A binder for this site on a Deinococcus RimJ/RimL family N-acetyltransferase faces a mixed chemical problem. Hydrophobic side chains lie among acidic, basic and neutral polar groups, spread over helices, strands and loops. Covering the nonpolar surface also takes water away from polar neighbors, which then need other partners.

The target sequence is: MRPAGGWDPNPPLQTARLRLEPQRAGHAGAMQAVLADPRVHAFLPSSPPDVEALRERFARLESRRSPDGREGWLNWVVFPRLDGPALGTVQATVRPVAAEADLAYVFAPHAWGQGYGTEAVGALLSFLAGRWGVREAVAQVDTRNHASIRLLTRLGFRQTGFTPHADTFRGEGSDEFTFRLLLAAPRADGQAFR

The starting binder is a nanobody (VHH) of 119 residues: QVQLVESGGGLVQAGGSLRLSCAASGSIFSSSNMGWYRQAPGKQRELVAAINSEGITYYADSVKGRFTISRDNAKNTVYLQMNSLKPGDTAVYYCNLRYYDYPALNQYWGQGTQVTVSS

Backbone model:
Amino acid sequence: MRPAGGWDPNPPLQTARLRLEPQRAGHAGAMQAVLADPRVHAFLPSSPPDVEALRERFARLESRRSPDGREGWLNWVVFPRLDGPALGTVQATVRPVAAEADLAYVFAPHAWGQGYGTEAVGALLSFLAGRWGVREAVAQVDTRNHASIRLLTRLGFRQTGFTPHADTFRGEGSDEFTFRLLLAAPRADGQAFR
Amino acid sequence: QVQLVESGGGLVQAGGSLRLSCAASGSIFSSSNMGWYRQAPGKQRELVAAINSEGITYYADSVKGRFTISRDNAKNTVYLQMNSLKPGDTAVYYCNLRYYDYPALNQYWGQGTQVTVSS
């Protein structure tokens, strides 16, 4: 049994330029603004959402776990450390028994090309390896999404799979690469890991 | 959580037919994209057929015209009708569920069912 208040599965995270706030219902407006631009959906089967639908979904995700409790469902909204609009979101679906996490992320067009995605996902990976004991991270990306492929490559992911026509949306097929990264095991003594 | 259970595999003579079924637990089936993948020993897992939540289908070239994917949302079940089977179709067949719940794409896999096509 875990002590009350002793372990936060989805805590605030911080980097040199970013703060990652645990996603909550109150972020719906900020994230609707990010998702309103159709360019963020170019390689996803999604469209700009209704803000009330986002608020309801974010409220449900505040539990930070799947309904059966077996997965961690972790979500952050990414902001600059100084004042500014939301830059995007990063997410992990953690399967602790398998020591695996699936990653997802979306960034606003005004945040592209500045290394923010690499910085935010890097912080997420360090957190997952340390606090969740994740040993392997997985991401799937449309083969045309070169920015995402570069982000994953910079973080040390390797392509381990290819799925032609993994999805169909807006009248087009989507081919996908699967990328994987092995993460260092956490040290038993609580020292730095790698 | 979604649990996927495949059935309908087995041994069949070349030229024969099999129908695979995959039953999904949980409430997200009707909004999910479903797929069948296969993996032969020593090979990478490959997509065979897919059907999205709107009923739009895709087939790998190697099975097009021989295999038909379909879904029954009332039964939370996806099917793969496999006709004119060839020895090269021998593989473990896996059911896949893809569910896009912004911002995540979630995937679930069944444990697989063996299809063996004898020459």

Numbering runs sequentially along each chain and follows no antibody scheme. All structures and binding outcomes here come from computation, and none is measured. Each mutant carries one swap and is compared with the parent sequence, meaning the best design up to that point.

The first mutant is Pro103Ile, in the binder's CDR3, where the proline rests against target Gln91. With this swap, the binder is predicted to bind far more readily. Ile103 keeps Gln91 and adds target Leu44, Ala104, Tyr105 and Val106, so its branched side chain probably fills a largely hydrophobic patch that proline cannot reach. Nearby, binder Arg98 gains a salt bridge to target Asp167, and binder Tyr102 gains contacts with target Ser46 and Ser47, while binder Tyr100 and Gln107 lose hydrogen bonds. Ile103 enters the parent sequence.

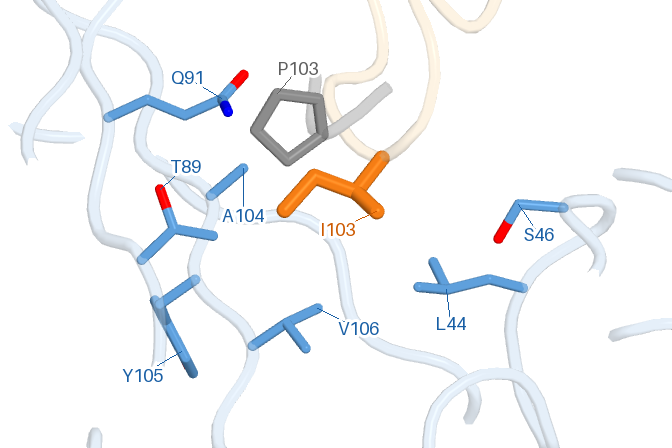
Pro103Ile near target Leu44, Gln91, Ala104, Tyr105 and Val106, with the old side chain in gray, the new one in orange and target residues in blue. In every panel, a dashed line is a polar contact in that particular model; the description keeps to bonds found in a majority of the models.

Tyr58Phe removes the hydroxyl from a CDR2 ring that lies against target His165. The computed verdict is neutral, and Tyr58 stays. Phenylalanine makes the same contact, which suggests that the hydroxyl contributes little.

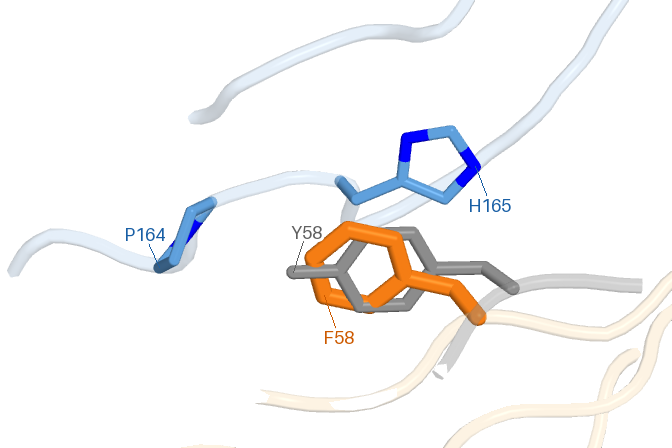
Tyr58Phe beside target Pro164 and His165.

Asp101Glu lengthens a CDR3 acid that holds target Arg57 through a salt bridge and a backbone hydrogen bond. The mutant matches the parent sequence in predicted binding and is not adopted. Glu101 pairs with target Arg60 instead, apparently trading one arginine for another at no net gain.

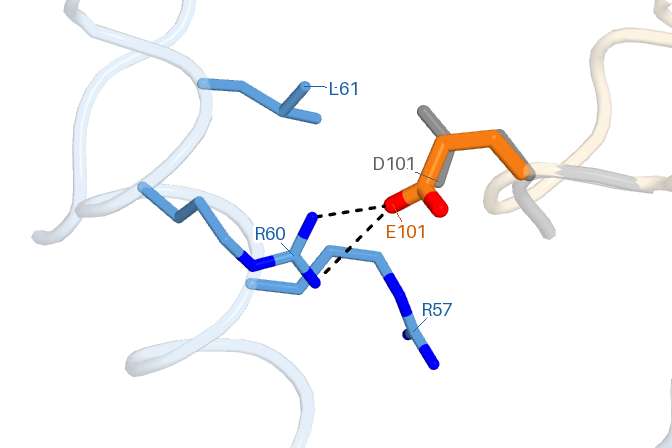
Asp101Glu with target Arg57, Arg60 and Leu61.

Arg98Ala truncates a CDR3 residue that forms salt bridges with target Asp167 and Glu176, lies against Ala166 and hydrogen-bonds to its backbone. The binder is now predicted to bind far less readily, so Arg98 is retained. The mutant cannot be placed on the target with confidence. A methyl group offers neither charge nor hydrogen bonds, and the loss plausibly removes a central anchor.

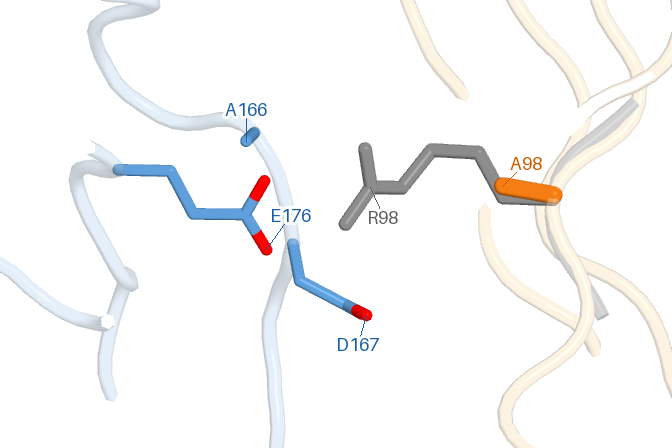
Arg98Ala laid onto the earlier design's pose, near target Ala166, Asp167 and Glu176.

Tyr100Arg replaces a CDR3 ring that sits against target Pro45. The predicted effect on binding is unfavorable, and the swap is dropped. Arg100 touches target Leu44 and forms a salt bridge with Asp167, but the pose shifts. Binder Asn33 loses its hydrogen bond to that aspartate, binder Tyr58 leaves target His165, and the binder's N-terminal glutamine changes partners. The new ion pair seems not to repay the disruption.

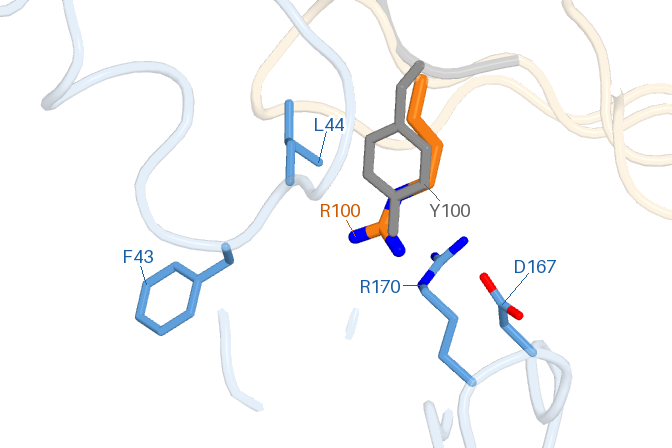
Tyr100Arg near target Phe43, Leu44, Asp167 and Arg170, with the old binder laid onto the new pose.

Leu105Ile rearranges a CDR3 side chain that contacts target Gln140. In the model this mutant underperforms the parent sequence, which keeps its leucine. Ile105 only grazes target Glu176, and binder Arg98 loses its hold on target Ala166, although binder Tyr100 and Tyr102 gain contacts. Branching closer to the backbone may fit this spot poorly despite the equal size.

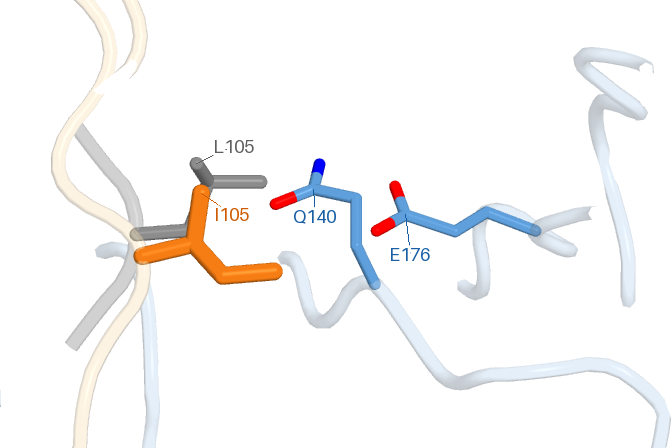
Leu105Ile with target Gln140 and Glu176.

Tyr58Lys puts a flexible, positively charged chain in place of the CDR2 ring on target His165. Predicted binding falls steeply, and the swap is discarded. No reliable pose emerges, so there are no new contacts to interpret. Lysine lacks a flat face to lay against histidine, and its charge may be costly to bury there.

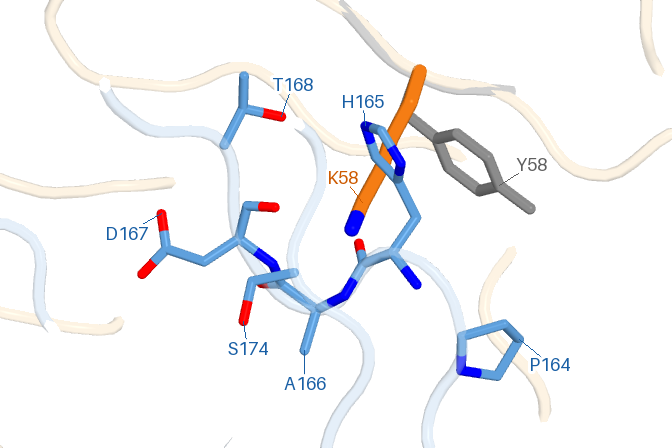
Tyr58Lys laid onto the earlier design's pose, near target Pro164, His165, Ala166 and Asp167.

Ile56Thr makes a CDR2 residue smaller and more polar, at a position that only brushes target Thr168. The computed verdict is neutral, leaving Ile56 in place. Thr56 has no persistent partner on the target, consistent with a peripheral position that adds little either way.

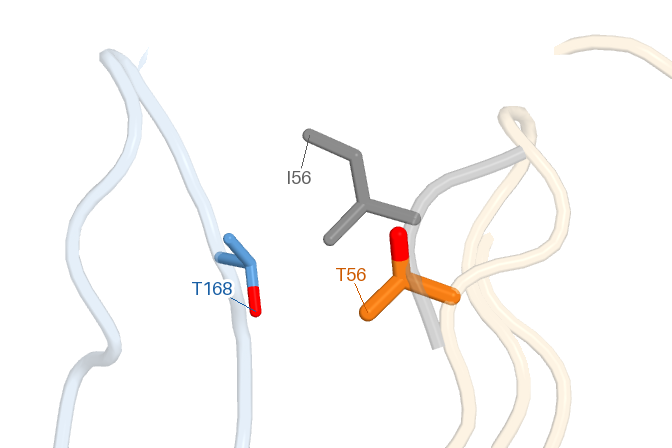
Ile56Thr beside target Thr168.

Asn33Ser shortens a CDR1 residue that hydrogen-bonds to target Asp167. The mutant is predicted to outbind the parent sequence, and Ser33 is carried forward. Serine preserves the bond, and the only other change is that binder Gln1 leaves target Asp68. The hydroxyl may meet the carboxylate at a better angle, but the contacts do not explain the gain.

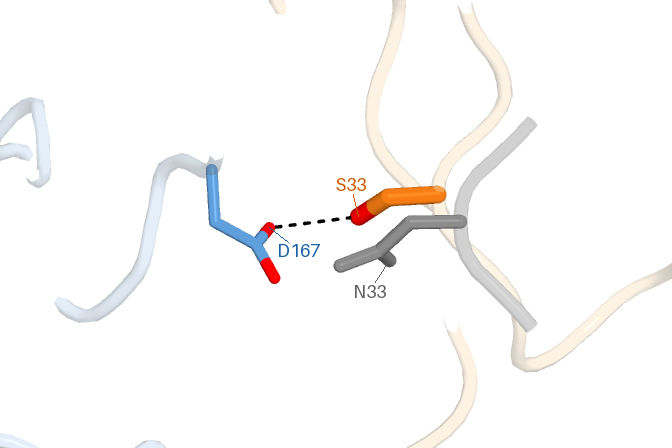
Asn33Ser beside target Asp167.

Ser33Leu replaces that hydroxyl, the partner of target Asp167, with a hydrocarbon branch. The binder is now expected to bind far less readily, and serine stays. Leu33 presses on the aspartate without a hydrogen bond, the pose shifts, and binder Asn52 loses its bond to the backbone of target Thr168. Covering a carboxylate while offering it no polar partner is the likely penalty.

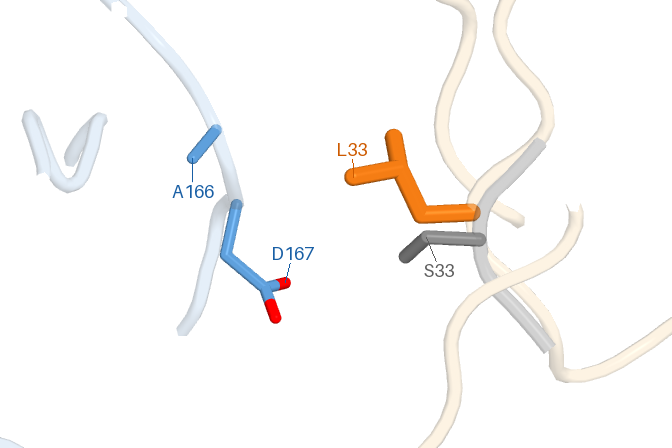
Ser33Leu with target Ala166 and Asp167.

Leu105Gly removes the CDR3 side chain that lies on target Gln140. The modelled effect on binding is unfavorable, so the parent sequence is unchanged. Gly105 makes a backbone-to-backbone hydrogen bond with Gln140, but in a different pose. Together with the isoleucine result, this suggests that leucine's particular shape helps seat the loop.

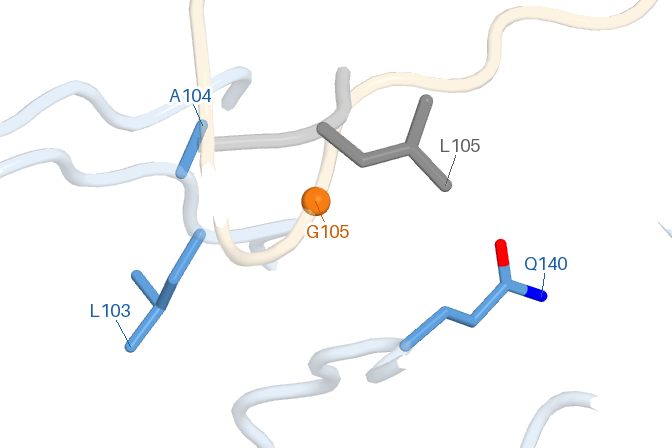
Leu105Gly near target Leu103, Ala104 and Gln140, with the old binder laid onto the new pose.

Tyr102Lys exchanges a CDR3 ring that touches target Ser46, Pro49 and Arg57. The mutant falls far short of the parent sequence in predicted binding and is set aside. Lys102 keeps only Pro49. Binder Ile103 moves from target Leu44 toward Phe58 and Thr89, and binder Arg98 loses its bond to the backbone of target Ala166. A narrow chain probably cannot fill the ring's space, and its charge may be repelled by target Arg57.

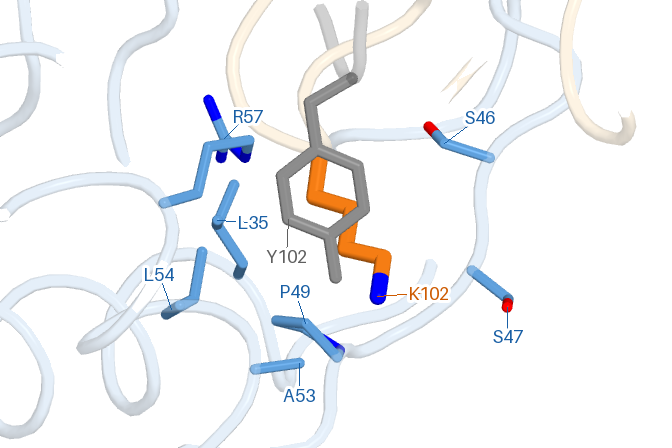
Tyr102Lys among target Leu35, Ser46, Ser47, Pro49 and Arg57.

Tyr58Met substitutes an uncharged, flexible chain for the CDR2 ring against target His165. With it, the binder is predicted to bind less readily, and Tyr58 remains. Methionine still reaches His165, but binder Asn52 loses its bond to target Thr168. Since phenylalanine is tolerated, the position appears to need a flat aromatic surface more than hydrophobicity alone.

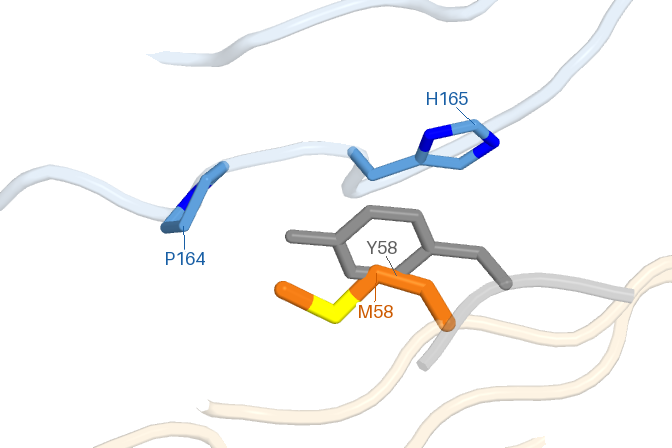
Tyr58Met beside target Pro164 and His165.

Asn52Ala removes the CDR2 amide that hydrogen-bonds to the backbone of target Thr168. The computed verdict is favorable, and Ala52 joins the parent sequence. Alanine makes only a glancing contact with Thr168, while binder Tyr100 gains target Phe169. The smaller residue may let this target loop settle closer, and the original bond may scarcely have repaid the cost of stripping water from the amide. The result also cautions against blaming that bond's loss for the Ser33Leu and Tyr58Met outcomes.

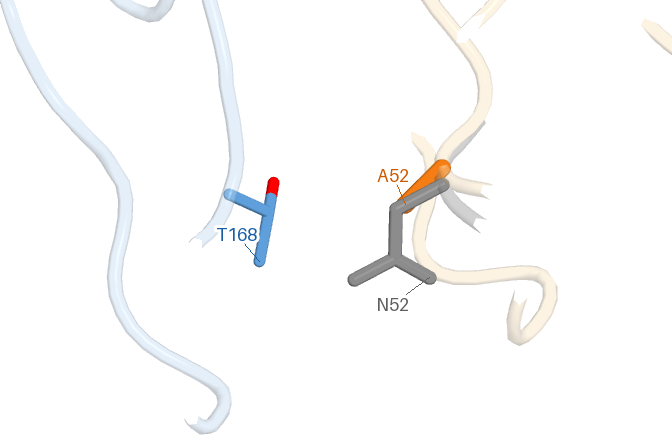
Asn52Ala beside target Thr168.

Ser33Tyr places a large ring at the CDR1 position that hydrogen-bonds to target Asp167. The mutant outbinds the parent sequence in the prediction, and Tyr33 is adopted. It hydrogen-bonds to both the side chain and the backbone of target His165, and lies along Ala166, Asp167 and Thr168. Bulk is therefore acceptable here, and unlike leucine, tyrosine pairs it with a polar tip, which probably accounts for the difference. Tyr33 is modelled only alongside Ala52, so it may depend on that background.

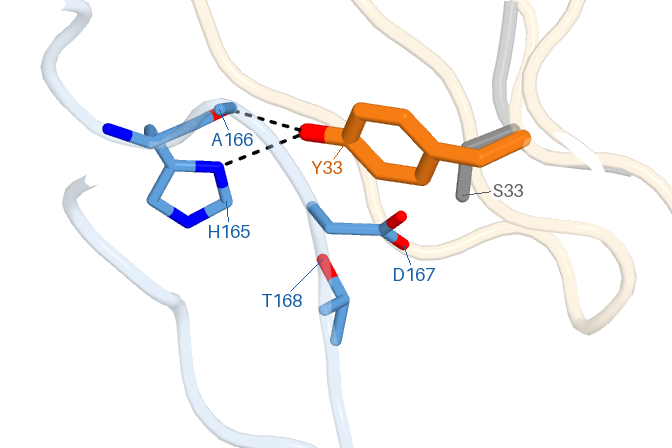
Ser33Tyr with target His165, Ala166, Asp167 and Thr168.

Tyr58Trp enlarges the CDR2 ring resting on target His165. The binder is predicted to bind much as before, and the tyrosine is kept. Tryptophan touches the same histidine and nothing further, so the extra ring area seems to go unused.

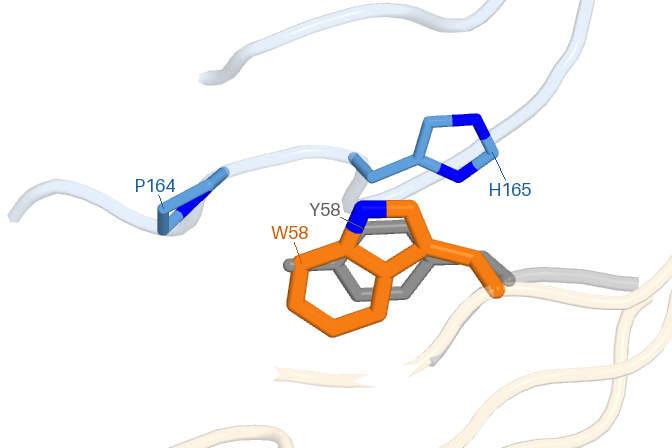
Tyr58Trp beside target Pro164 and His165.

Tyr100His puts a smaller, more polar ring at the CDR3 position that now touches target Pro45 and Phe169. The predicted effect is unfavorable, and the swap is not kept. His100 retains Pro45 and hydrogen-bonds to target Asp167, but loses Phe169. At target Gln140, a bond from binder Gln107 replaces the contact from binder Leu105. As with arginine, a polar link to Asp167 appears to be worth less than the fit of the tyrosine ring.

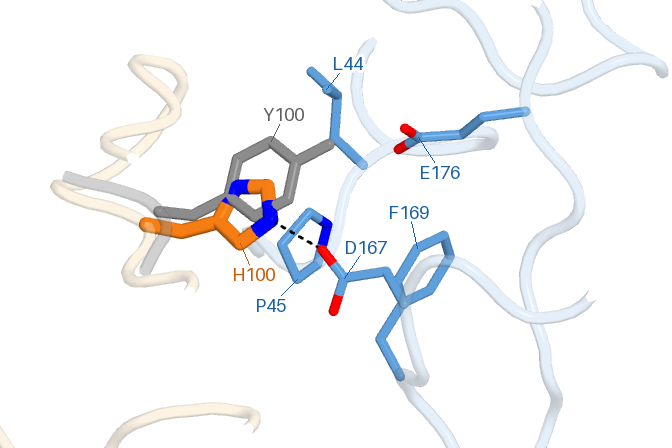
Tyr100His among target Leu44, Pro45, Asp167, Phe169 and Glu176.

Arg98Lys conserves the charge of the CDR3 residue that bridges target Asp167 and Glu176 and bonds to the backbone of Ala166. The mutant is computed to underperform the parent sequence by a wide margin, so arginine stays. Lys98 keeps Glu176 and the backbone bond but loses Asp167. Binder Tyr102 also leaves target Ser46 and Ser47, and binder Ile103 leaves target Leu44. Charge alone seems insufficient: arginine's broad guanidinium group can span both acids and may thereby position the rest of CDR3.

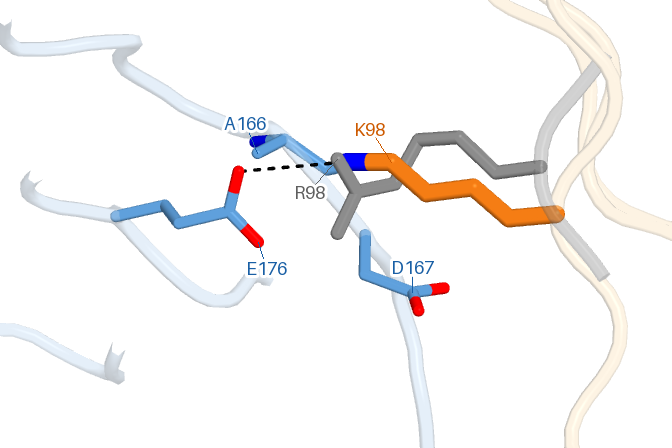
Arg98Lys with target Ala166, Asp167 and Glu176.

The best design overall differs from the start by Asn33Tyr (reached through serine), Asn52Ala and Pro103Ile. Its interface is modelled with confidence, and it is predicted to bind far better than the starting nanobody.

Its sequence is: QVQLVESGGGLVQAGGSLRLSCAASGSIFSSSYMGWYRQAPGKQRELVAAIASEGITYYADSVKGRFTISRDNAKNTVYLQMNSLKPGDTAVYYCNLRYYDYIALNQYWGQGTQVTVSS

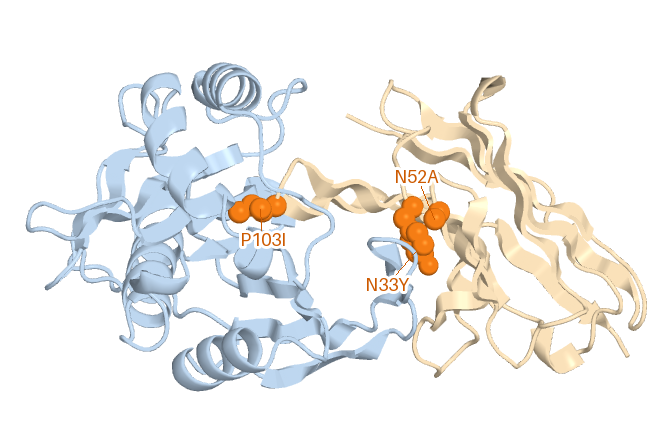
The whole final complex, with the target in pale blue, the binder in pale orange and the side chains that differ from the start as orange spheres.

Taken together, the predictions favor a binder whose CDR3 combines a precise charged anchor with close packing. They call for arginine at binder position 98, spanning target Asp167 and Glu176, and a branched hydrophobe at 103, where isoleucine reaches target Leu44 and Val106. Around these they favor tyrosine at binder 100 against target Pro45 and Phe169, tyrosine at 102 between the target's Ser46 loop and Arg57, and leucine at 105 on target Gln140. Either acid serves at binder 101, facing the target's arginines.

Along the target loop from His165 to Thr168, the predictions favor a hydrogen-bonding side chain at binder 33, with tyrosine the best tried, a small residue at 52, and an aromatic ring at 58, where tyrosine, phenylalanine and tryptophan perform alike. Binder position 56 appears to matter little. They disfavor lysine at binder 58, 98 or 102, alanine at 98, methionine at 58, leucine at 33, isoleucine or glycine at 105, and giving up Tyr100 for an extra polar bond to target Asp167.